The target is an acyl carrier protein from an unclassified Paenibacillus.

Target sequence: MSHNVEEQIGLIVKESLGLDAVPCASEKDAPLKQYGMDSVAMIRMAVAVEKCFRLKFKGRDLLEKNFATIAAIEKLVWIKLEDAAAVKSAAGGGFE

Starting antibody Fv, numbered sequentially along each chain: VH: EVQLVQSGAEVKKPGESLKISCKGSGYTFTFYYIGWVRQMPGKGLEWMGIIDTNNGDTRYSPSFQGQVTISADKSISTAYLQWSSLKASDTAMYYCARYIYGGHTAGFWGQGTLVTVSS VL: DIVMTQSPDSLAVSLGERATINCKSSQSLYSSTYQTNMLAWYQQKPGQPPKLLIYWASRRASGVPDRFSGSGSGTDFTLTISSLQAEDVAVYYCQQTYEPPLTFGQGTKVEIK

Predicted structure:
Amino acid sequence: MSHNVEEQIGLIVKESLGLDAVPCASEKDAPLKQYGMDSVAMIRMAVAVEKCFRLKFKGRDLLEKNFATIAAIEKLVWIKLEDAAAVKSAAGGGFE
Amino acid sequence: EVQLVQSGAEVKKPGESLKISCKGSGYTFTFYYIGWVRQMPGKGLEWMGIIDTNNGDTRYSPSFQGQVTISADKSISTAYLQWSSLKASDTAMYYCARYIYGGHTAGFWGQGTLVTVSS
Amino acid sequence: DIVMTQSPDSLAVSLGERATINCKSSQSLYSSTYQTNMLAWYQQKPGQPPKLLIYWASRRASGVPDRFSGSGSGTDFTLTISSLQAEDVAVYYCQQTYEPPLTFGQGTKVEIK
Repeated sequence: MSHNVEEQIGLIVKESLGLDAVPCASEKDAPLKQYGMDSVAMIRMAVAVEKCFRLKFKGRDLLEKNFATIAAIEKLVWIKLEDAAAVKSAAGGGFE
Repeated sequence: EVQLVQSGAEVKKPGESLKISCKGSGYTFTFYYIGWVRQMPGKGLEWMGIIDTNNGDTRYSPSFQGQVTISADKSISTAYLQWSSLKASDTAMYYCARYIYGGHTAGFWGQGTLVTVSS
Repeated sequence: DIVMTQSPDSLAVSLGERATINCKSSQSLYSSTYQTNMLAWYQQKPGQPPKLLIYWASRRASGVPDRFSGSGSGTDFTLTISSLQAEDVAVYYCQQTYEPPLTFGQGTKVEIK
């Protein structure tokens, strides 16, 4: 892994939407629909996020609102990564 | 499981240098920032600074800028806090914590390293 | 720097009763980018490192009992322990997570009455 979570999400968005550059910090709340986000791109992006972070999205994660902006995607990934860490800790014996 | 394991307690004299460590395990080290927090005896928590563990970029609290150096070695999943010249007022407990960028929330904490600086 | 002020400095609450801790910031912690308030609450028991309870003002961290809840927005925030347990004796800290330096409140000590 050569990038942190947020840098990786920026790269995934750039590649999935065919952008010329990784969106800057001031663009994290811009609606991705203005860059060509549609249902096909959303699924492609969700698959890329799952592969990059070794996550598994459930149907309730694949809501349009969760992929509407880079910030929304970041929040979803942070939640999923933190939940996965808590599950692994409990499964590992729960002796914290 | 996510763990941050800090180096052991230190007893030092004023003017000596010191480098303490924080080793992360059970997660992808370069995904997260590592921050350092000071707690002087009987006092509250003070945020010292944070490092991007992938590229080494740091941000310091103004109170600690120029007083300490935060660094990381991603090849061994370890962050460091170091002083070039300790003062008696550096006597404190020092915690590392794993942060999530954007929210700057410290979700996992090391056990702490007690640093005692006395003549 | 954003100044974080907690009240009270200490409080004593009977077992099973509600404990309420307030935290005020010197400026709004609302992020329009993330559409949330950038505030965290931590618990620190004697001799232990801090433990995250609440982030984004109201989201409970994984594994935290549901008697802990966070509320508030802008500059005024509250941590509530709905039914105080013996193991909840600790110092509680708020922290603004809006911008560096990520300042903490001074802490609130919670004791059994």

All structures and outcomes here are computed predictions, and none was measured in a lab.

## Step 1: Heavy-chain positions 52 and 102

Two heavy-chain mutations were made in the starting design, the first reference: Asp52 to Asn in CDR-H2 and Gly102 to Pro in CDR-H3. Asp52 had hydrogen-bonded to target Asn4 while sitting near the like charge of target Glu7. Gly102 had made a backbone hydrogen bond to target Glu6.

The predicted effect was positive, and this design became the reference. Asn52 only brushed target Asn4 and Glu7, while Pro102 lay against target Lys75 and Trp78. Target Trp78 also gained contact with heavy-chain Tyr32 and lost it with light-chain Tyr34 and Trp56. Relief of charge repulsion and the new proline packing were both plausible causes, but the pairing left their shares unknown.

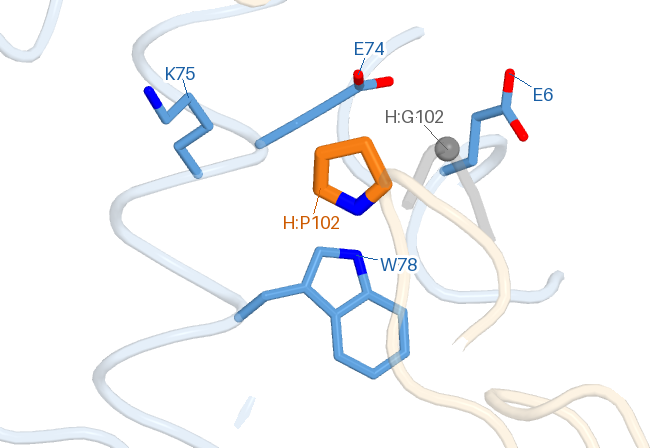
Heavy-chain Gly102 to Pro, with the old residue in gray, the new one in orange, and target Glu6, Glu74, Lys75 and Trp78 in blue. The close-ups each come from a single predicted structure, whose polar contacts are dashed; the text goes by what most predictions agree on, which may be fewer bonds.

## Step 2: Heavy-chain position 101

The mutation was heavy-chain Tyr101 to Trp, in CDR-H3. The tyrosine had rested against target Glu6 and Trp78, with a hydrogen bond to the first and a backbone hydrogen bond to the second.

Predicted affinity stayed about level, so the reference was kept. Trp101 touched the same residues without the hydrogen bonds. Target Trp78 traded heavy-chain Tyr32 for light-chain Tyr34 and Trp56, while heavy-chain Phe31 and Pro102 lost their packing with target Asn4 and Lys75, respectively. The larger ring seemed to redistribute contacts with no net benefit.

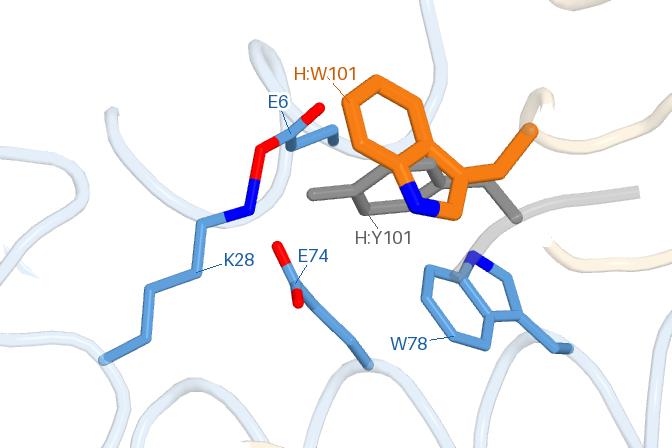
Heavy-chain Tyr101 to Trp, shown with target Glu6, Lys28, Glu74 and Trp78.

## Step 3: Heavy-chain positions 32 and 101

Heavy-chain Tyr32 to Ser, in CDR-H1, was combined with heavy-chain Tyr101 to Phe. Both tyrosines had packed against target Trp78, and Tyr101 had also hydrogen-bonded to target Glu6.

The modelled interaction got weaker, and neither mutation was retained. Ser32 hardly reached target Trp78. Phe101 preserved the packing and the backbone bond to target Trp78, but lost the bond to Glu6. Since that bond had also disappeared in step 2 without a net cost, removing the ring at position 32 was the likelier cause, though it was never tested alone.

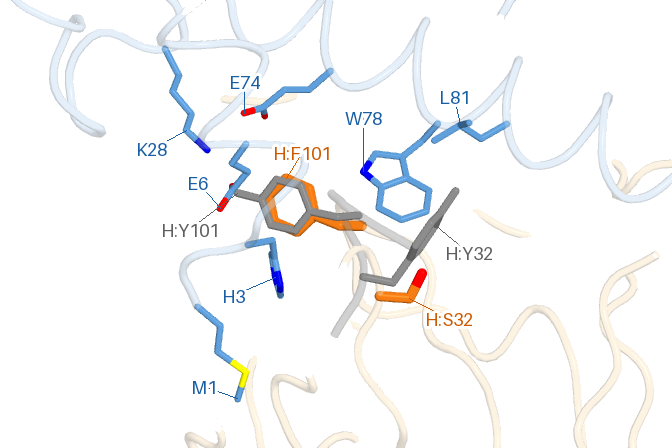
Heavy-chain Tyr32 to Ser and Tyr101 to Phe, among target residues including His3, Glu6, Trp78 and Leu81.

## Step 4: Light-chain position 97

Light-chain Thr97 to Gly removed a CDR-L3 side chain that had no consistent contact with the target.

The predicted effect was neutral, and the reference stood. Gly97 made no lasting contact either, so the position probably lay too far from the target to matter much.

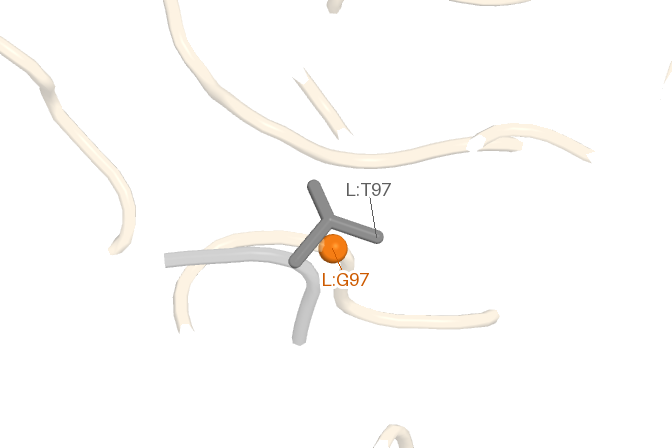
Light-chain Thr97 to Gly, with no target residue near enough to be drawn.

## Step 5: Light-chain position 62

In CDR-L2, light-chain Ser62 to Leu replaced a residue that had hydrogen-bonded to target Asp83.

The modelled interaction was about as strong as before, and serine stayed. Leu62 lay against target Asp83, Ala86 and Val87. Its added nonpolar contact may have roughly repaid the lost hydrogen bond.

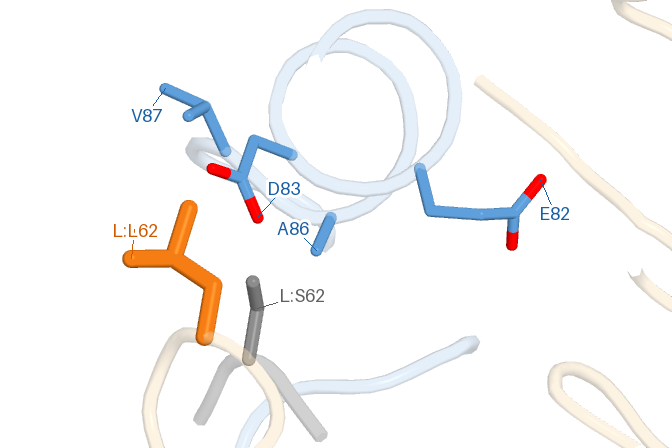
Light-chain Ser62 to Leu, beside target Glu82, Asp83, Ala86 and Val87.

## Step 6: Heavy-chain position 52

Next came heavy-chain Asn52 to Arg. The asparagine had made only glancing contact with target Asn4 and Glu7.

Predicted affinity rose, and the arginine design became the reference. Arg52 formed a salt bridge with target Glu7. Target Ser2 also gained packing from heavy-chain Thr30 and a hydrogen bond from heavy-chain Lys74, a framework residue. A long, positive side chain probably suited the acidic neighbor that the original aspartate had faced, and may have helped settle the target's N-terminal segment against the heavy chain.

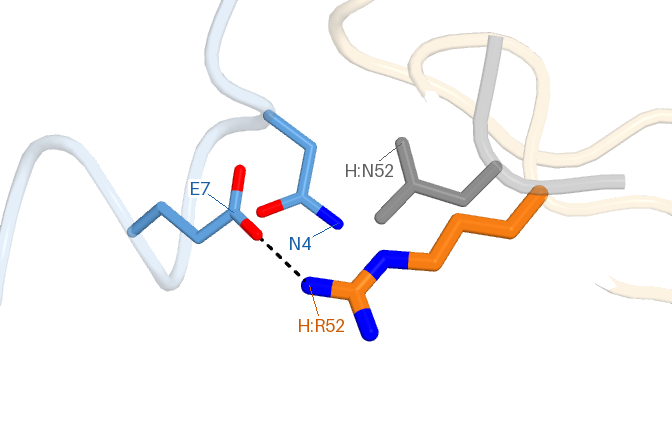
Heavy-chain Asn52 to Arg, with target Asn4 and Glu7.

## Step 7: Heavy-chain positions 33 and 108

This step paired heavy-chain Tyr33 to Ala, in CDR-H1, with heavy-chain Phe108 to Tyr, in CDR-H3. In the reference, Tyr33 only grazed target Asn4 and Glu6, and Phe108 sat against target Ala85.

The predicted effect was strongly negative, and both mutations were dropped. The complex could not be placed reliably, so there were no new contacts to explain the result. Tyr33 may have supported the shape of the binding loops, or the added hydroxyl at position 108 may have fitted poorly.

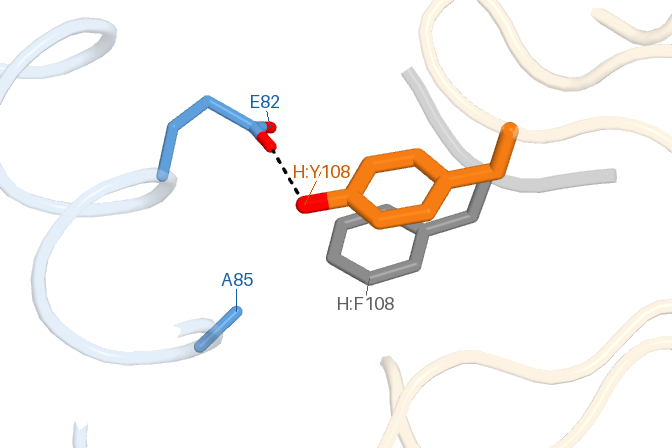
Heavy-chain Phe108 to Tyr, with target Glu82 and Ala85.

## Step 8: Heavy-chain position 102

Heavy-chain Pro102 to Ile altered a CDR-H3 residue that, in this reference, leaned on target Trp78.

Little changed in predicted affinity, and proline was kept. Ile102 had no persistent target contact. Target Trp78 lost its packing with heavy-chain Tyr32 and its backbone bond with heavy-chain Tyr101, but regained light-chain Trp56. This suggested that the proline's own contact was dispensable, perhaps because the light chain compensated.

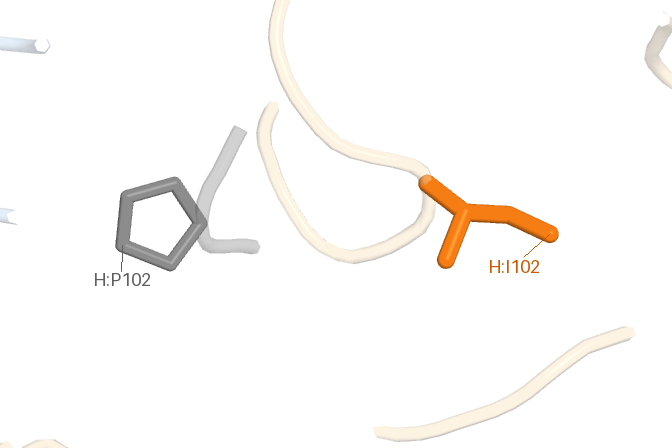
Heavy-chain Pro102 to Ile, with the old binder overlaid on the new pose and no target residue close enough to draw.

## Step 9: Light-chain position 62

Light-chain Ser62 to Val put a branched, nonpolar side chain where serine had hydrogen-bonded to target Asp83.

The modelled interaction held roughly steady, leaving the reference in place. Val62 touched target Asp83 and Ala86, and light-chain Arg59 formed a salt bridge with that aspartate. Light-chain Tyr34 replaced heavy-chain Tyr32 against target Trp78. As with leucine, the gains and losses appeared to cancel.

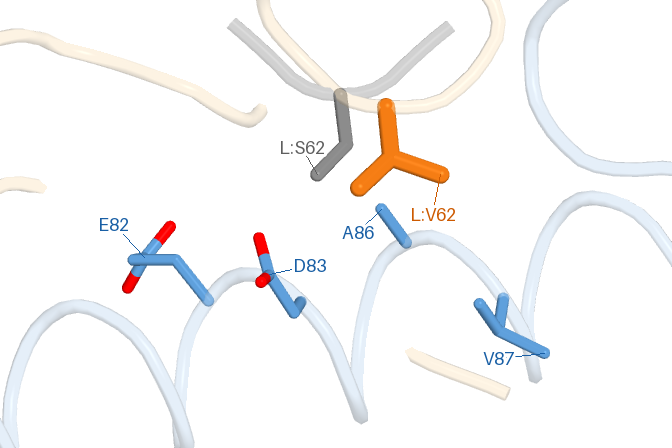
Light-chain Ser62 to Val, shown with target Glu82, Asp83, Ala86 and Val87.

## Step 10: Heavy-chain position 52

Heavy-chain Arg52 to Phe placed an aromatic ring at the position that had formed a salt bridge with target Glu7.

Predicted affinity fell sharply, and arginine was retained. Phe52 packed against target Asn4, but the salt bridge was gone, as was the hydrogen bond from heavy-chain Asn54 to target Glu7. Target Ser2 also lost its contacts with heavy-chain Thr30 and Lys74. Those had arrived with the arginine, which suggested that it supported a small network that an uncharged ring could not sustain.

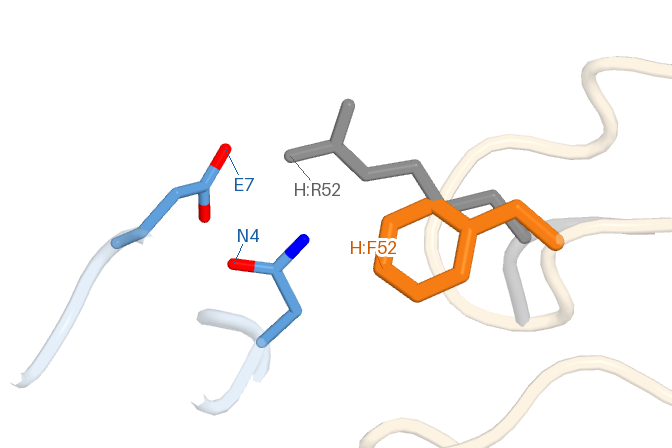
Heavy-chain Arg52 to Phe, beside target Asn4 and Glu7.

## Step 11: Heavy-chain position 101

The single mutation here was heavy-chain Tyr101 to Gln. In the reference, the tyrosine lay against target Glu6 and Trp78 and made a backbone hydrogen bond to the latter.

The modelled interaction got stronger, making this the new reference. Gln101 kept only the packing against target Trp78, and heavy-chain Pro102 lost its own contact with that residue. The contacts did not explain the gain. A slimmer, flexible polar side chain may simply have been easier to accommodate among the nearby charged target residues.

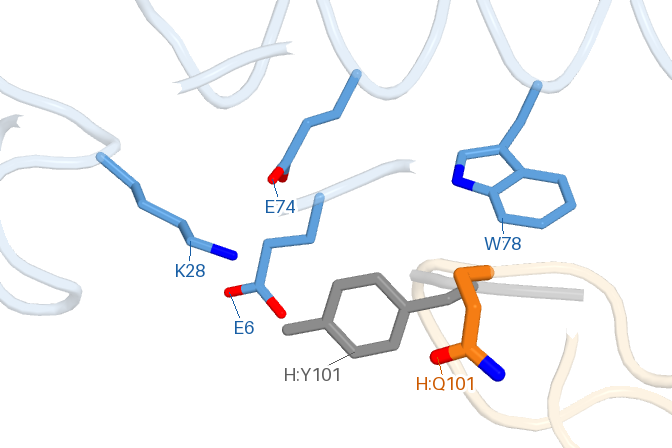
Heavy-chain Tyr101 to Gln, with target Glu6, Lys28, Glu74 and Trp78.

## Step 12: Light-chain position 36

Light-chain Thr36 to Asp introduced a negative charge in CDR-L1, where threonine had just skimmed target Lys75.

There was no appreciable predicted effect, and the mutation was not carried forward. Asp36 formed a salt bridge with target Lys75, while heavy-chain Asn54 lost its packing against target Ser2. The bridge may have been offset by that loss, or by the cost of drawing charged groups away from water.

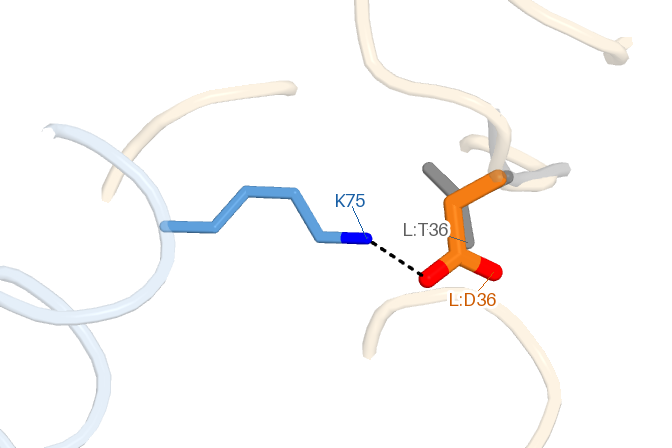
Light-chain Thr36 to Asp, with target Lys75.

## Step 13: Heavy-chain position 33 and light-chain position 34

Heavy-chain Tyr33 to Gln was made together with light-chain Tyr34 to Lys, in CDR-L1. The heavy-chain tyrosine had scarcely met target Asn4. The light-chain one had hydrogen-bonded to target Lys28 and Glu74, packed against Ala71, Glu74 and Lys75, and made a backbone hydrogen bond to Lys75.

The modelled interaction became far weaker, so the reference was unchanged. No dependable binding pose emerged. Losing the well-connected light-chain ring and adding positive charge near the target's lysines was a plausible cause. However, heavy-chain Tyr33 had also been replaced in step 7, with a similar result, so either mutation could have been responsible.

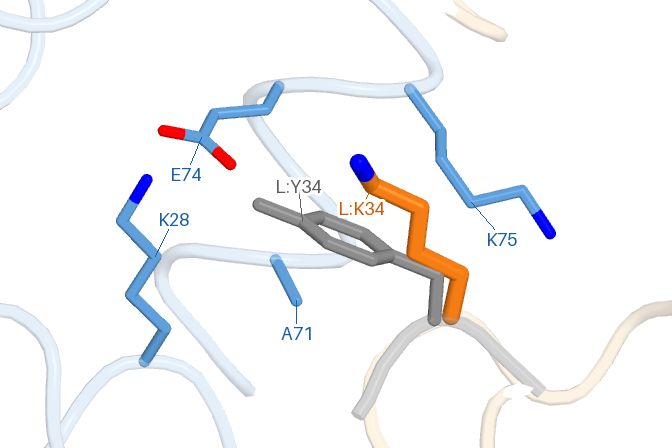
Light-chain Tyr34 to Lys, with the variant overlaid on the earlier design's pose beside target Lys28, Ala71, Glu74 and Lys75.

## Step 14: Heavy-chain positions 54 and 101

Heavy-chain Asn54 to Gly, in CDR-H2, accompanied heavy-chain Gln101 to Trp. Asn54 had rested on target Ser2 and hydrogen-bonded both to its backbone and to target Glu7. Gln101 had packed against target Trp78.

Predicted affinity fell, and the pair was set aside. Gly54 made only faint contact with target Met1 and Ser2, as did Trp101 with target Glu6 and Trp78. Heavy-chain Pro102 lost its packing against target Lys75. Both mutations may have contributed: glycine lacked the hydrogen-bonding amide, and tryptophan had earlier only matched the tyrosine that glutamine later surpassed.

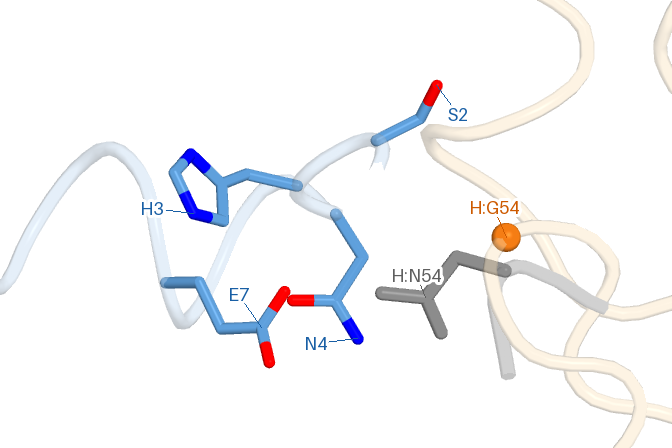
Heavy-chain Asn54 to Gly, with target Ser2, His3, Asn4 and Glu7.

## Step 15: Heavy-chain positions 30 and 108

Heavy-chain Thr30 to His, in CDR-H1, was paired with heavy-chain Phe108 to Trp. Thr30 had touched target Ser2, and Phe108 had touched target Ala85.

The predicted effect was positive, and both mutations entered the reference. His30 kept the contact with target Ser2. Trp108 stretched along the target helix over Ala85, Ala86 and Ser89 and hydrogen-bonded to Glu82. Its broad ring, able to cover small side chains and donate a hydrogen bond, offered a likely explanation, but neither mutation was tested alone.

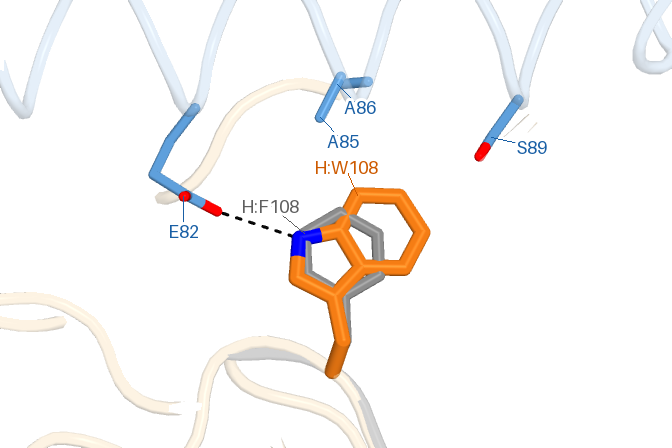
Heavy-chain Phe108 to Trp, with target Glu82, Ala85, Ala86 and Ser89.

## The resulting design

The design from step 15 was the best overall, with a confidently modelled interface and predicted affinity far above that of the start. It carried heavy-chain Thr30 to His, Asp52 to Arg, Tyr101 to Gln, Gly102 to Pro and Phe108 to Trp, with the light chain unchanged.

Final sequence: VH: EVQLVQSGAEVKKPGESLKISCKGSGYTFHFYYIGWVRQMPGKGLEWMGIIRTNNGDTRYSPSFQGQVTISADKSISTAYLQWSSLKASDTAMYYCARYIQPGHTAGWWGQGTLVTVSS VL: DIVMTQSPDSLAVSLGERATINCKSSQSLYSSTYQTNMLAWYQQKPGQPPKLLIYWASRRASGVPDRFSGSGSGTDFTLTISSLQAEDVAVYYCQQTYEPPLTFGQGTKVEIK

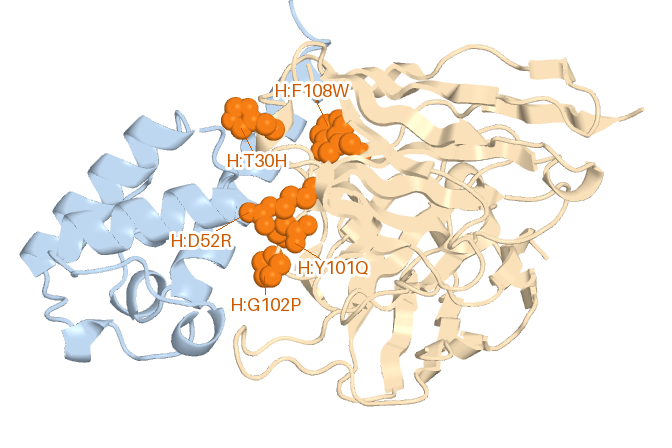
The whole final complex, with the target in pale blue, the binder in pale orange and the side chains that differ from the start as orange spheres.

Near the target's N-terminus, the predictions favored a positive charge and hydrogen-bonding partners. The clearest preference was for arginine at heavy-chain position 52, opposite target Glu7. Beside it, the amide of heavy-chain Asn54 linked target Glu7 and Ser2, while heavy-chain Phe31, never varied, covered target Asn4, Val5 and Phe53.

Along the target helix from Ala71 to Ser89, the favored design combined aromatic packing with polar contacts. Light-chain Tyr34 and Trp56 lay against target Lys75, and heavy-chain Tyr32 against Trp78. Heavy-chain Trp108 covered target Ala85 and Ala86, and heavy-chain Arg98 kept a salt bridge with Glu82. Heavy-chain position 101, however, did better with glutamine than with an aromatic ring. Heavy-chain position 102 and light-chain positions 36, 62 and 97 tolerated the alternatives tested singly without gaining from them, even when a salt bridge was added.

The predictions argued most directly against giving up the positive charge at heavy-chain position 52. On the less certain evidence of paired mutations, they also favored keeping heavy-chain Tyr32 and Asn54, and especially heavy-chain Tyr33 and light-chain Tyr34.